Substitutions in a nanobody against the ribonuclease P protein component

The target is the ribonuclease P protein component from Nautiliaceae.

Target sequence: MSGLNKKEIKDVLKKGKRFYSDNFLLYYLPSDTLKVSPIVSKKISKKAVIRNKIKRRIRYIAYNLLSNGGFAIVAKKDISEYDFEKLYEEFKKLATKIN

Starting nanobody, numbered sequentially along the chain: QVQLVESGGGLVRTGGSLRLSCAASGSTSHDLPFKWYRQAPGLQREWIATIPDRGEAKYASSVEGRFTGSRENEETVYLYLNNLEPEDTAVYYCEVFDFGSDQRYWGQGTQVTVSS

This is the structural model for those sequences.
């Protein structure tokens, strides 16, 4: 499993450290591997294809930029068509606060 | 399905160097980030490096300045271990996340033993 299981998601949302940026809200708990669960609500988009695209963008960025940990990563906006370079740089800055 | 093979481990004296390699097969994705971990006996697996698809490699503080990761191509990465110390003795694993299958894959590991 690449992401957090149901219990881990509940734990990280309840007890995890929180980090914020314009487009992302990260919840973090320690883990011996990197586990990433993107969260994209229907308030962001009613279309599943768009929510899945946002999730793929979050997974790609997170696995490239994060070290160990269990992360739930909430998309704060519909970033499906945003400039990818800007999102990547935003997340990179966010990631420096975690370590 | 992705398969990973680590190689390059061995016995080396304190202060010595090794080059580890990790080769992935069964994937053609250019967005395949590689991570290096190690595990000493009786300890939890420790993250030591990320070699991203794009951008600079990142390192755990315990190895920064001594270990260097590089990418040869989309499917092969290296980890250069320099100034090795007995505390670096461990099985070294690579890991990839395959976005196609949405799964994490691990190699079998390669043993590094550093003698005094």

All structures and binding outcomes here are predictions from modeled complexes, not measurements.

The first mutant, Phe97Val/Phe99Ser in the binder's CDR3, gave a large predicted gain. Val97 kept the phenylalanine's contacts with target Ser2 and Tyr63 but no longer reached Arg59. Ser99 stayed against target Arg59 and Tyr60 and added a backbone hydrogen bond to Arg59. Less bulk may have let the loop settle better, though neither substitution was tested alone. This became the running best.

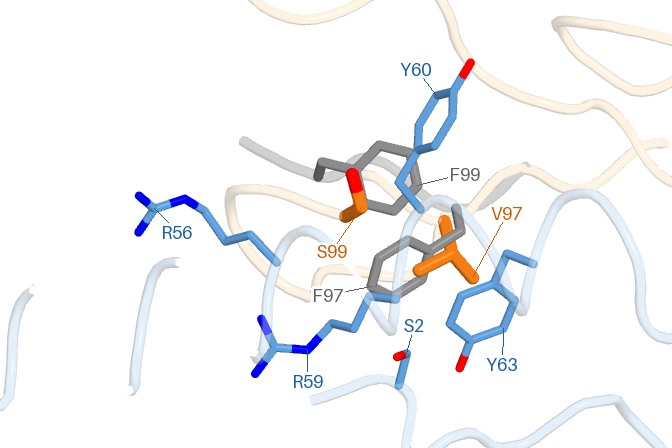
Phe97Val/Phe99Ser near target Arg59, Tyr60 and Tyr63, with old side chains gray, new ones orange and target residues blue. Here and below, any dashes link polar atoms that lie close in one sampled model; the text goes by what most predictions agree on, which may be fewer bonds.

Pro33Ser/Asp102Glu made predicted binding much weaker, and the complex could not be modeled reliably. In CDR1, Pro33 had rested against target Tyr63 and Asn64, while Asp102 in CDR3 had formed a salt bridge with target Arg59. Serine loosens the backbone and glutamate holds its charge farther out, so either could have disturbed the fit.

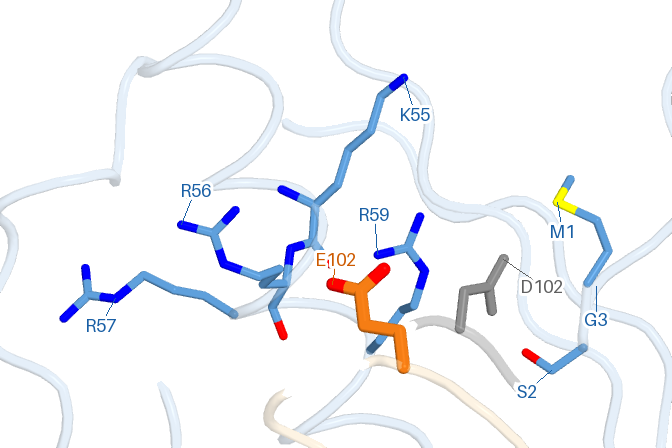
Asp102Glu, overlaid on the earlier pose, near target Ser2, Arg56 and Arg59.

Arg54Tyr/Val97Tyr produced a large predicted loss. Tyr54 in CDR2 kept a backbone hydrogen bond to target Tyr88, but lost arginine's salt bridge with Glu85 and its contact with Phe84. Tyr97 reached target Arg59, Tyr60 and Tyr63, yet that broader contact came with lost hydrogen bonds from the binder's framework Tyr37.

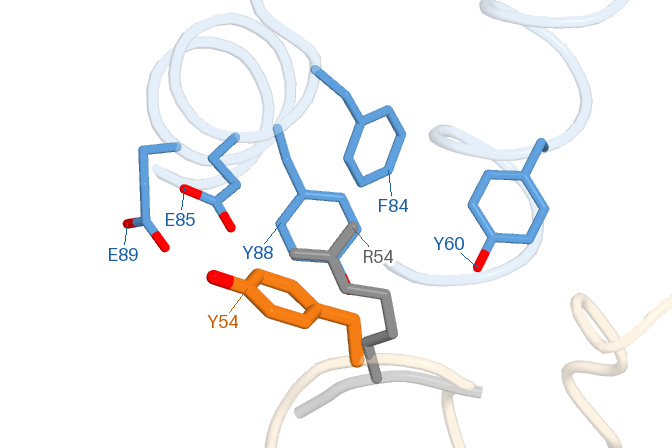
Arg54Tyr beside target Phe84, Glu85 and Tyr88.

With Asp53Pro/Lys58Tyr in CDR2, predicted binding fell sharply and no dependable pose emerged. Asp53 had hydrogen-bonded to target Tyr60 and, through its backbone, to Asn64, whereas Lys58 only grazed target Leu65. Proline lacks both a polar side chain and a backbone NH, making it the likelier cause.

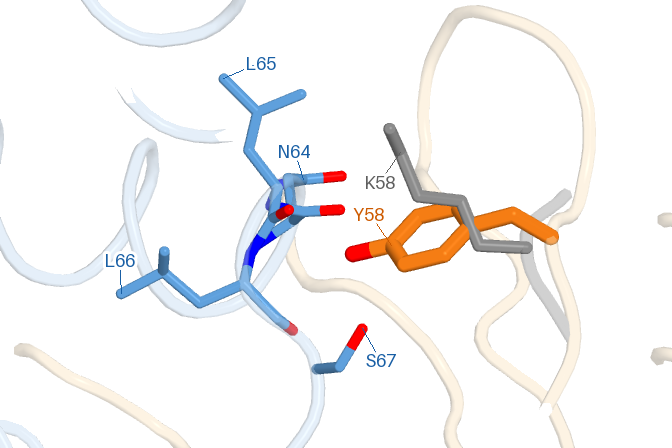
Lys58Tyr, overlaid on the earlier pose, near target Asn64, Leu65 and Ser67.

Arg104Tyr alone caused a large predicted loss, leaving the binder's placement uncertain. This CDR3 arginine had hydrogen-bonded to the backbone of target Ser2 and Leu34. A broad, stiff ring may not fit where the flexible arginine did.

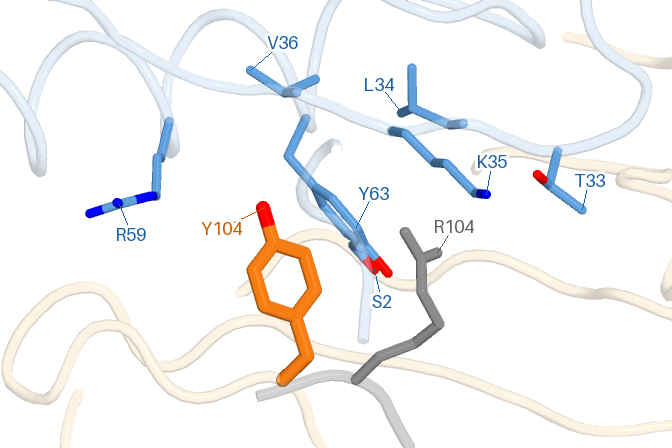
Arg104Tyr near target Ser2, Leu34 and Tyr63.

Predicted binding was far weaker for Pro33Thr/Arg54His, which also lacked a reliable pose. The pair removed the proline lying against target Tyr63 and Asn64 and the arginine paired with target Glu85. Histidine is shorter and usually neutral, so it would probably replace that salt bridge poorly.

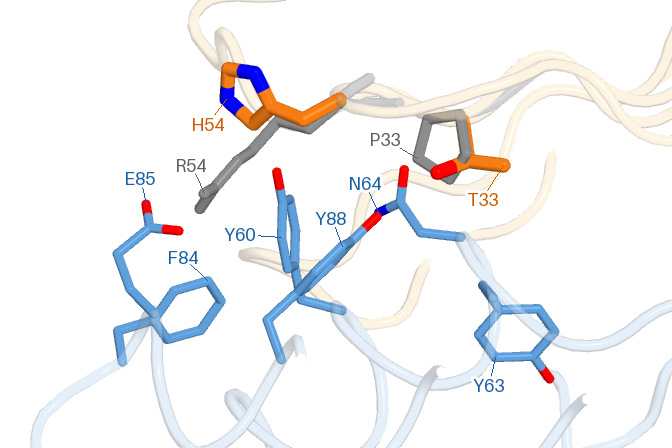
Pro33Thr/Arg54His, overlaid on the earlier pose, near target Tyr63, Asn64 and Glu85.

Leu32Tyr/Gln103Leu led to a predicted loss. Binder position 32 in CDR1 had no consistent target contact before or after, and position 103 in CDR3 merely brushed target Met1 in both designs. The contacts do not explain this result.

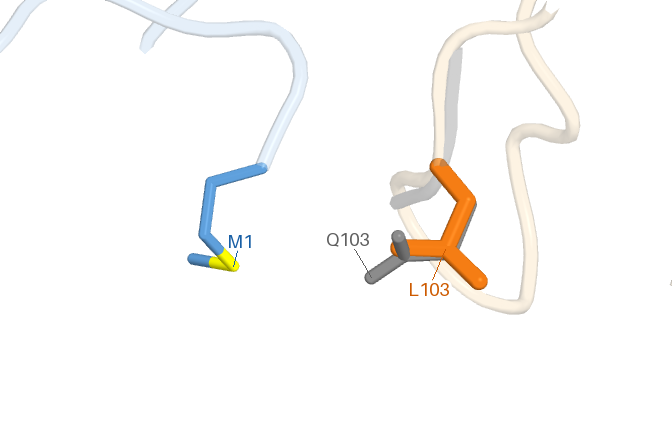
Gln103Leu beside target Met1.

Glu95Gln/Val97Phe in CDR3 brought a predicted gain. The restored Phe97 gave up valine's contact with target Ser2 but spread across Arg59, Tyr60 and Tyr63, a surface suited to an aromatic ring. Gln95 only skimmed target Tyr63, although removing a negative charge might help against this basic protein. Their separate contributions are unknown, and both were carried into the new running best.

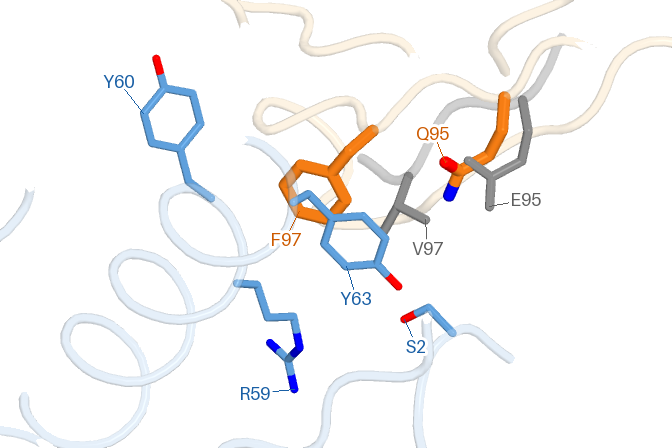
Glu95Gln/Val97Phe near target Arg59, Tyr60 and Tyr63.

Asp31Ile/Arg104Lys weakened predicted binding greatly. Ile31 in CDR1 lost the aspartate's contact with target Tyr60. Lys104 kept a hydrogen bond to the backbone of target Leu34 but not arginine's bond to Thr33. Binder Phe97 also lost contact with Tyr60, so weaker coverage of that ring may have contributed.

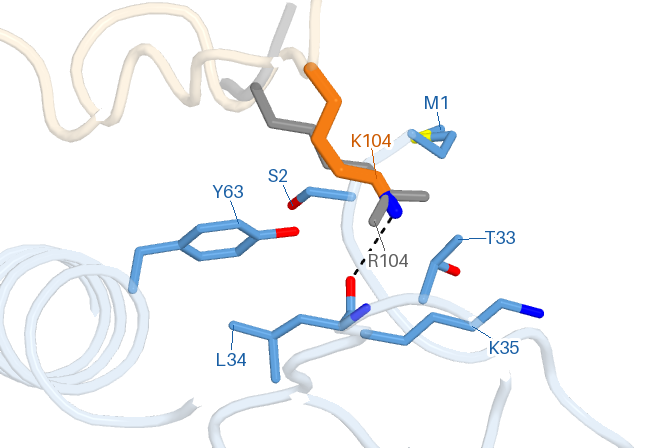
Arg104Lys near target Ser2, Thr33, Leu34 and Tyr63.

A large predicted loss followed Pro52Ala/Arg104Trp. Ala52 in CDR2 touched target Asn64 as proline had. Trp104 lay against target Ser2 and Tyr63 without arginine's hydrogen bonds, and binder Tyr37 and Arg54 also lost hydrogen bonds. The bulky ring may have shifted the binder, though a looser CDR2 is another possibility.

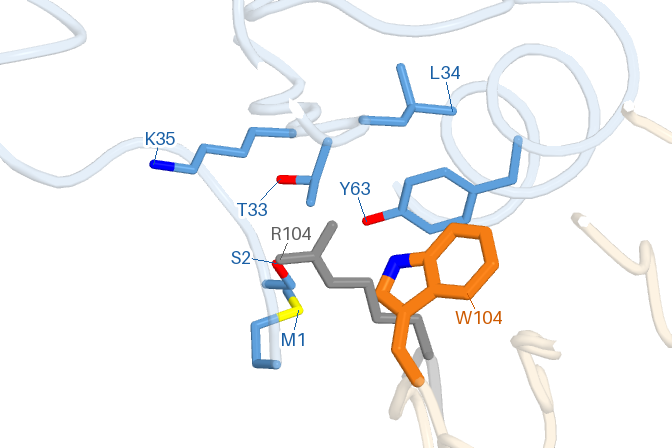
Arg104Trp near target Ser2, Leu34 and Tyr63.

Lys35Glu/Asp53Lys left predicted binding much weaker, with no trustworthy model of the complex. Lys35 in CDR1 had hydrogen-bonded to the backbone of target Leu66 and Ser67, and glutamate cannot donate such bonds to carbonyl oxygens. The second charge reversal removed the aspartate that bonded to target Tyr60. Either could account for the result.

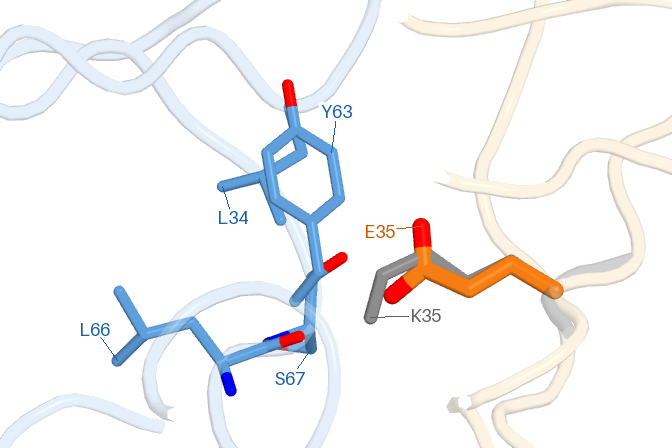
Lys35Glu, overlaid on the earlier pose, near target Leu34, Leu66 and Ser67.

For Asp31Gly/Phe97Ser, the predicted loss was large. Gly31 scarcely reached target Tyr60, and Ser97 retained Tyr63 while losing Arg59 and Tyr60. Binder Ser99 picked up contacts with those residues, but apparently could not make up for the missing side chains.

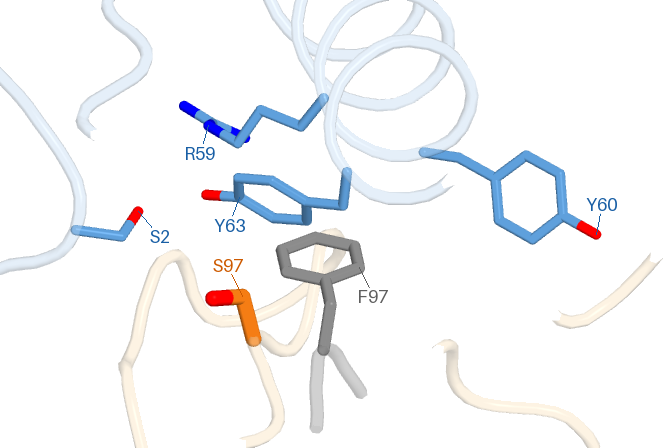
Phe97Ser near target Arg59, Tyr60 and Tyr63.

Asp31Arg/Phe97Tyr gave weaker predicted binding. Arg31 made no lasting target contact, and Tyr97 touched target Ser2, Arg59 and Tyr63 but not Tyr60. Both binder positions thus let go of Tyr60, again suggesting that covering it matters.

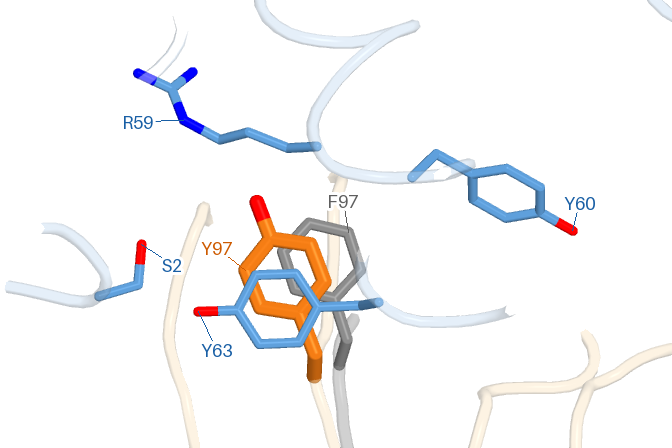
Phe97Tyr near target Ser2, Arg59, Tyr60 and Tyr63.

Thr28Ser/Gln95Glu resulted in a large predicted loss. Position 28 in CDR1 had no stable target contact in either form. Glu95 gained hydrogen bonds to target Tyr63, but binder Tyr37 lost its bonds to Leu34 and Asn68, and binder Lys35 its bond to Ser67. This points toward neutral glutamine at 95 without isolating it, and shows that new local bonds can accompany a poorer interface overall.

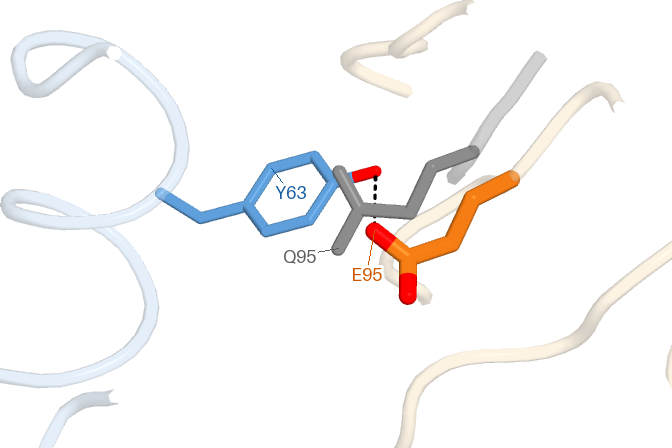
Gln95Glu beside target Tyr63.

Arg104Pro on its own produced a predicted gain. Proline kept the contacts with target Ser2 and Tyr63 while giving up arginine's hydrogen bonds to Thr33 and Leu34, so those bonds were evidently dispensable. Its compact ring may fit well here or stiffen CDR3 in a useful shape. This mutant became the running best.

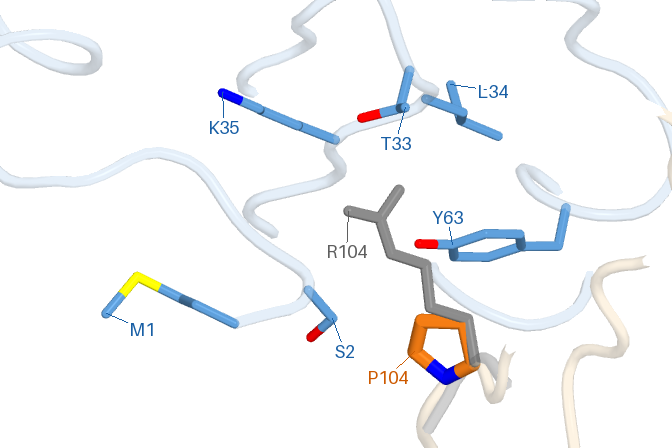
Arg104Pro near target Ser2, Thr33, Leu34 and Tyr63.

Predicted binding dropped steeply with Arg54Leu/Phe97Val, and the binder had no well-defined placement. Leucine cannot reproduce arginine's salt bridge with target Glu85, and valine offers less surface than phenylalanine to target Arg59, Tyr60 and Tyr63. Since earlier designs had accommodated Val97, losing Arg54 may have mattered more.

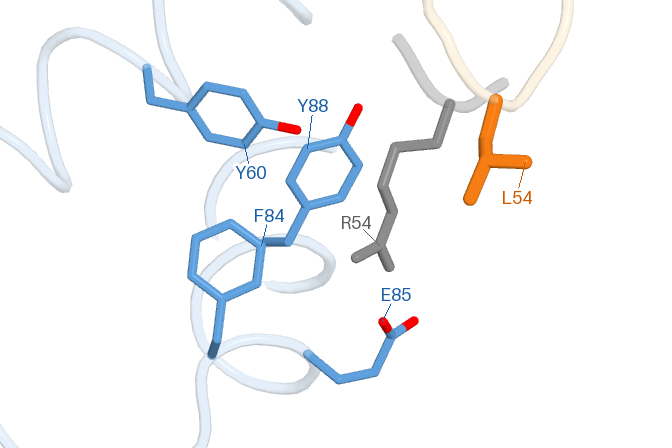
Arg54Leu, overlaid on the earlier pose, near target Phe84, Glu85 and Tyr88.

Asp102Trp/Pro104Gln gave a large predicted loss. Trp102 still touched target Arg59 but lost the salt bridge and the contact with Arg56. Gln104 added hydrogen bonds to target Leu34 and Tyr63, while binder Lys35 and Tyr37 lost some of theirs. The new bonds seemingly did not offset the lost charge pairing or proline's rigidity.

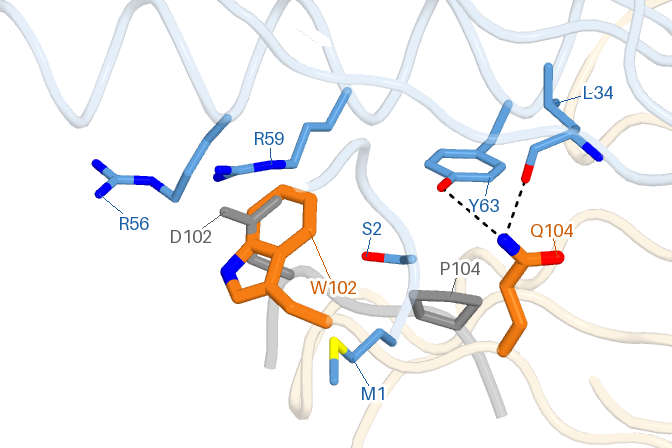
Asp102Trp/Pro104Gln near target Leu34, Arg56, Arg59 and Tyr63.

The overall best design carried Glu95Gln/Phe99Ser/Arg104Pro, with position 97 back at its original phenylalanine. Its predicted binding was much stronger than that of the starting nanobody, and its interface was modeled with confidence.

Final sequence: QVQLVESGGGLVRTGGSLRLSCAASGSTSHDLPFKWYRQAPGLQREWIATIPDRGEAKYASSVEGRFTGSRENEETVYLYLNNLEPEDTAVYYCQVFDSGSDQPYWGQGTQVTVSS

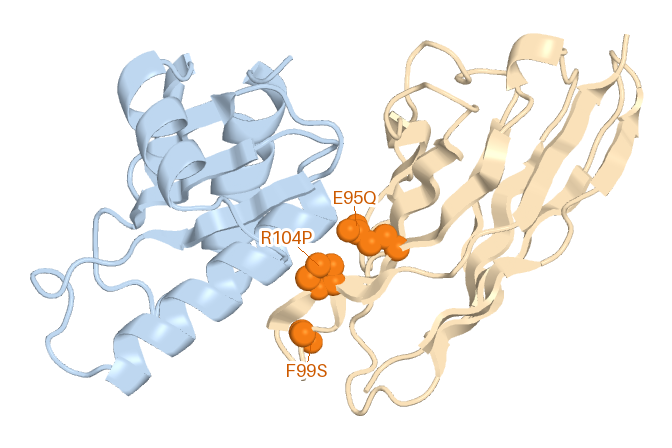
The whole final complex, with the target pale blue, the binder pale orange and side chains that differ from the start as orange spheres.

The predictions favor a binder that covers the target's helical face at Arg59, Tyr60, Tyr63 and Asn64. Binder Phe97 supplies an aromatic ring there, supported by Asp31, Pro33, Pro52 and the hydrogen-bonding Asp53. Complementary charges flank this patch, with binder Asp102 against target Arg59 and binder Arg54 against target Glu85. Binder Lys35 and Tyr37 provide hydrogen-bonding groups for target Leu34 and the Leu66 to Asn68 loop. Within CDR3, the favored combination is a neutral glutamine at 95, a small serine at 99 and a compact proline at 104.

The predictions argue against large aromatic rings at binder position 104, replacing Asp31 or the prolines at 33 and 52, and disturbing the charges at 35, 53, 54 and 102. Only the tyrosine and proline substitutions at 104 were tested singly, so the other preferences are inferences from paired changes.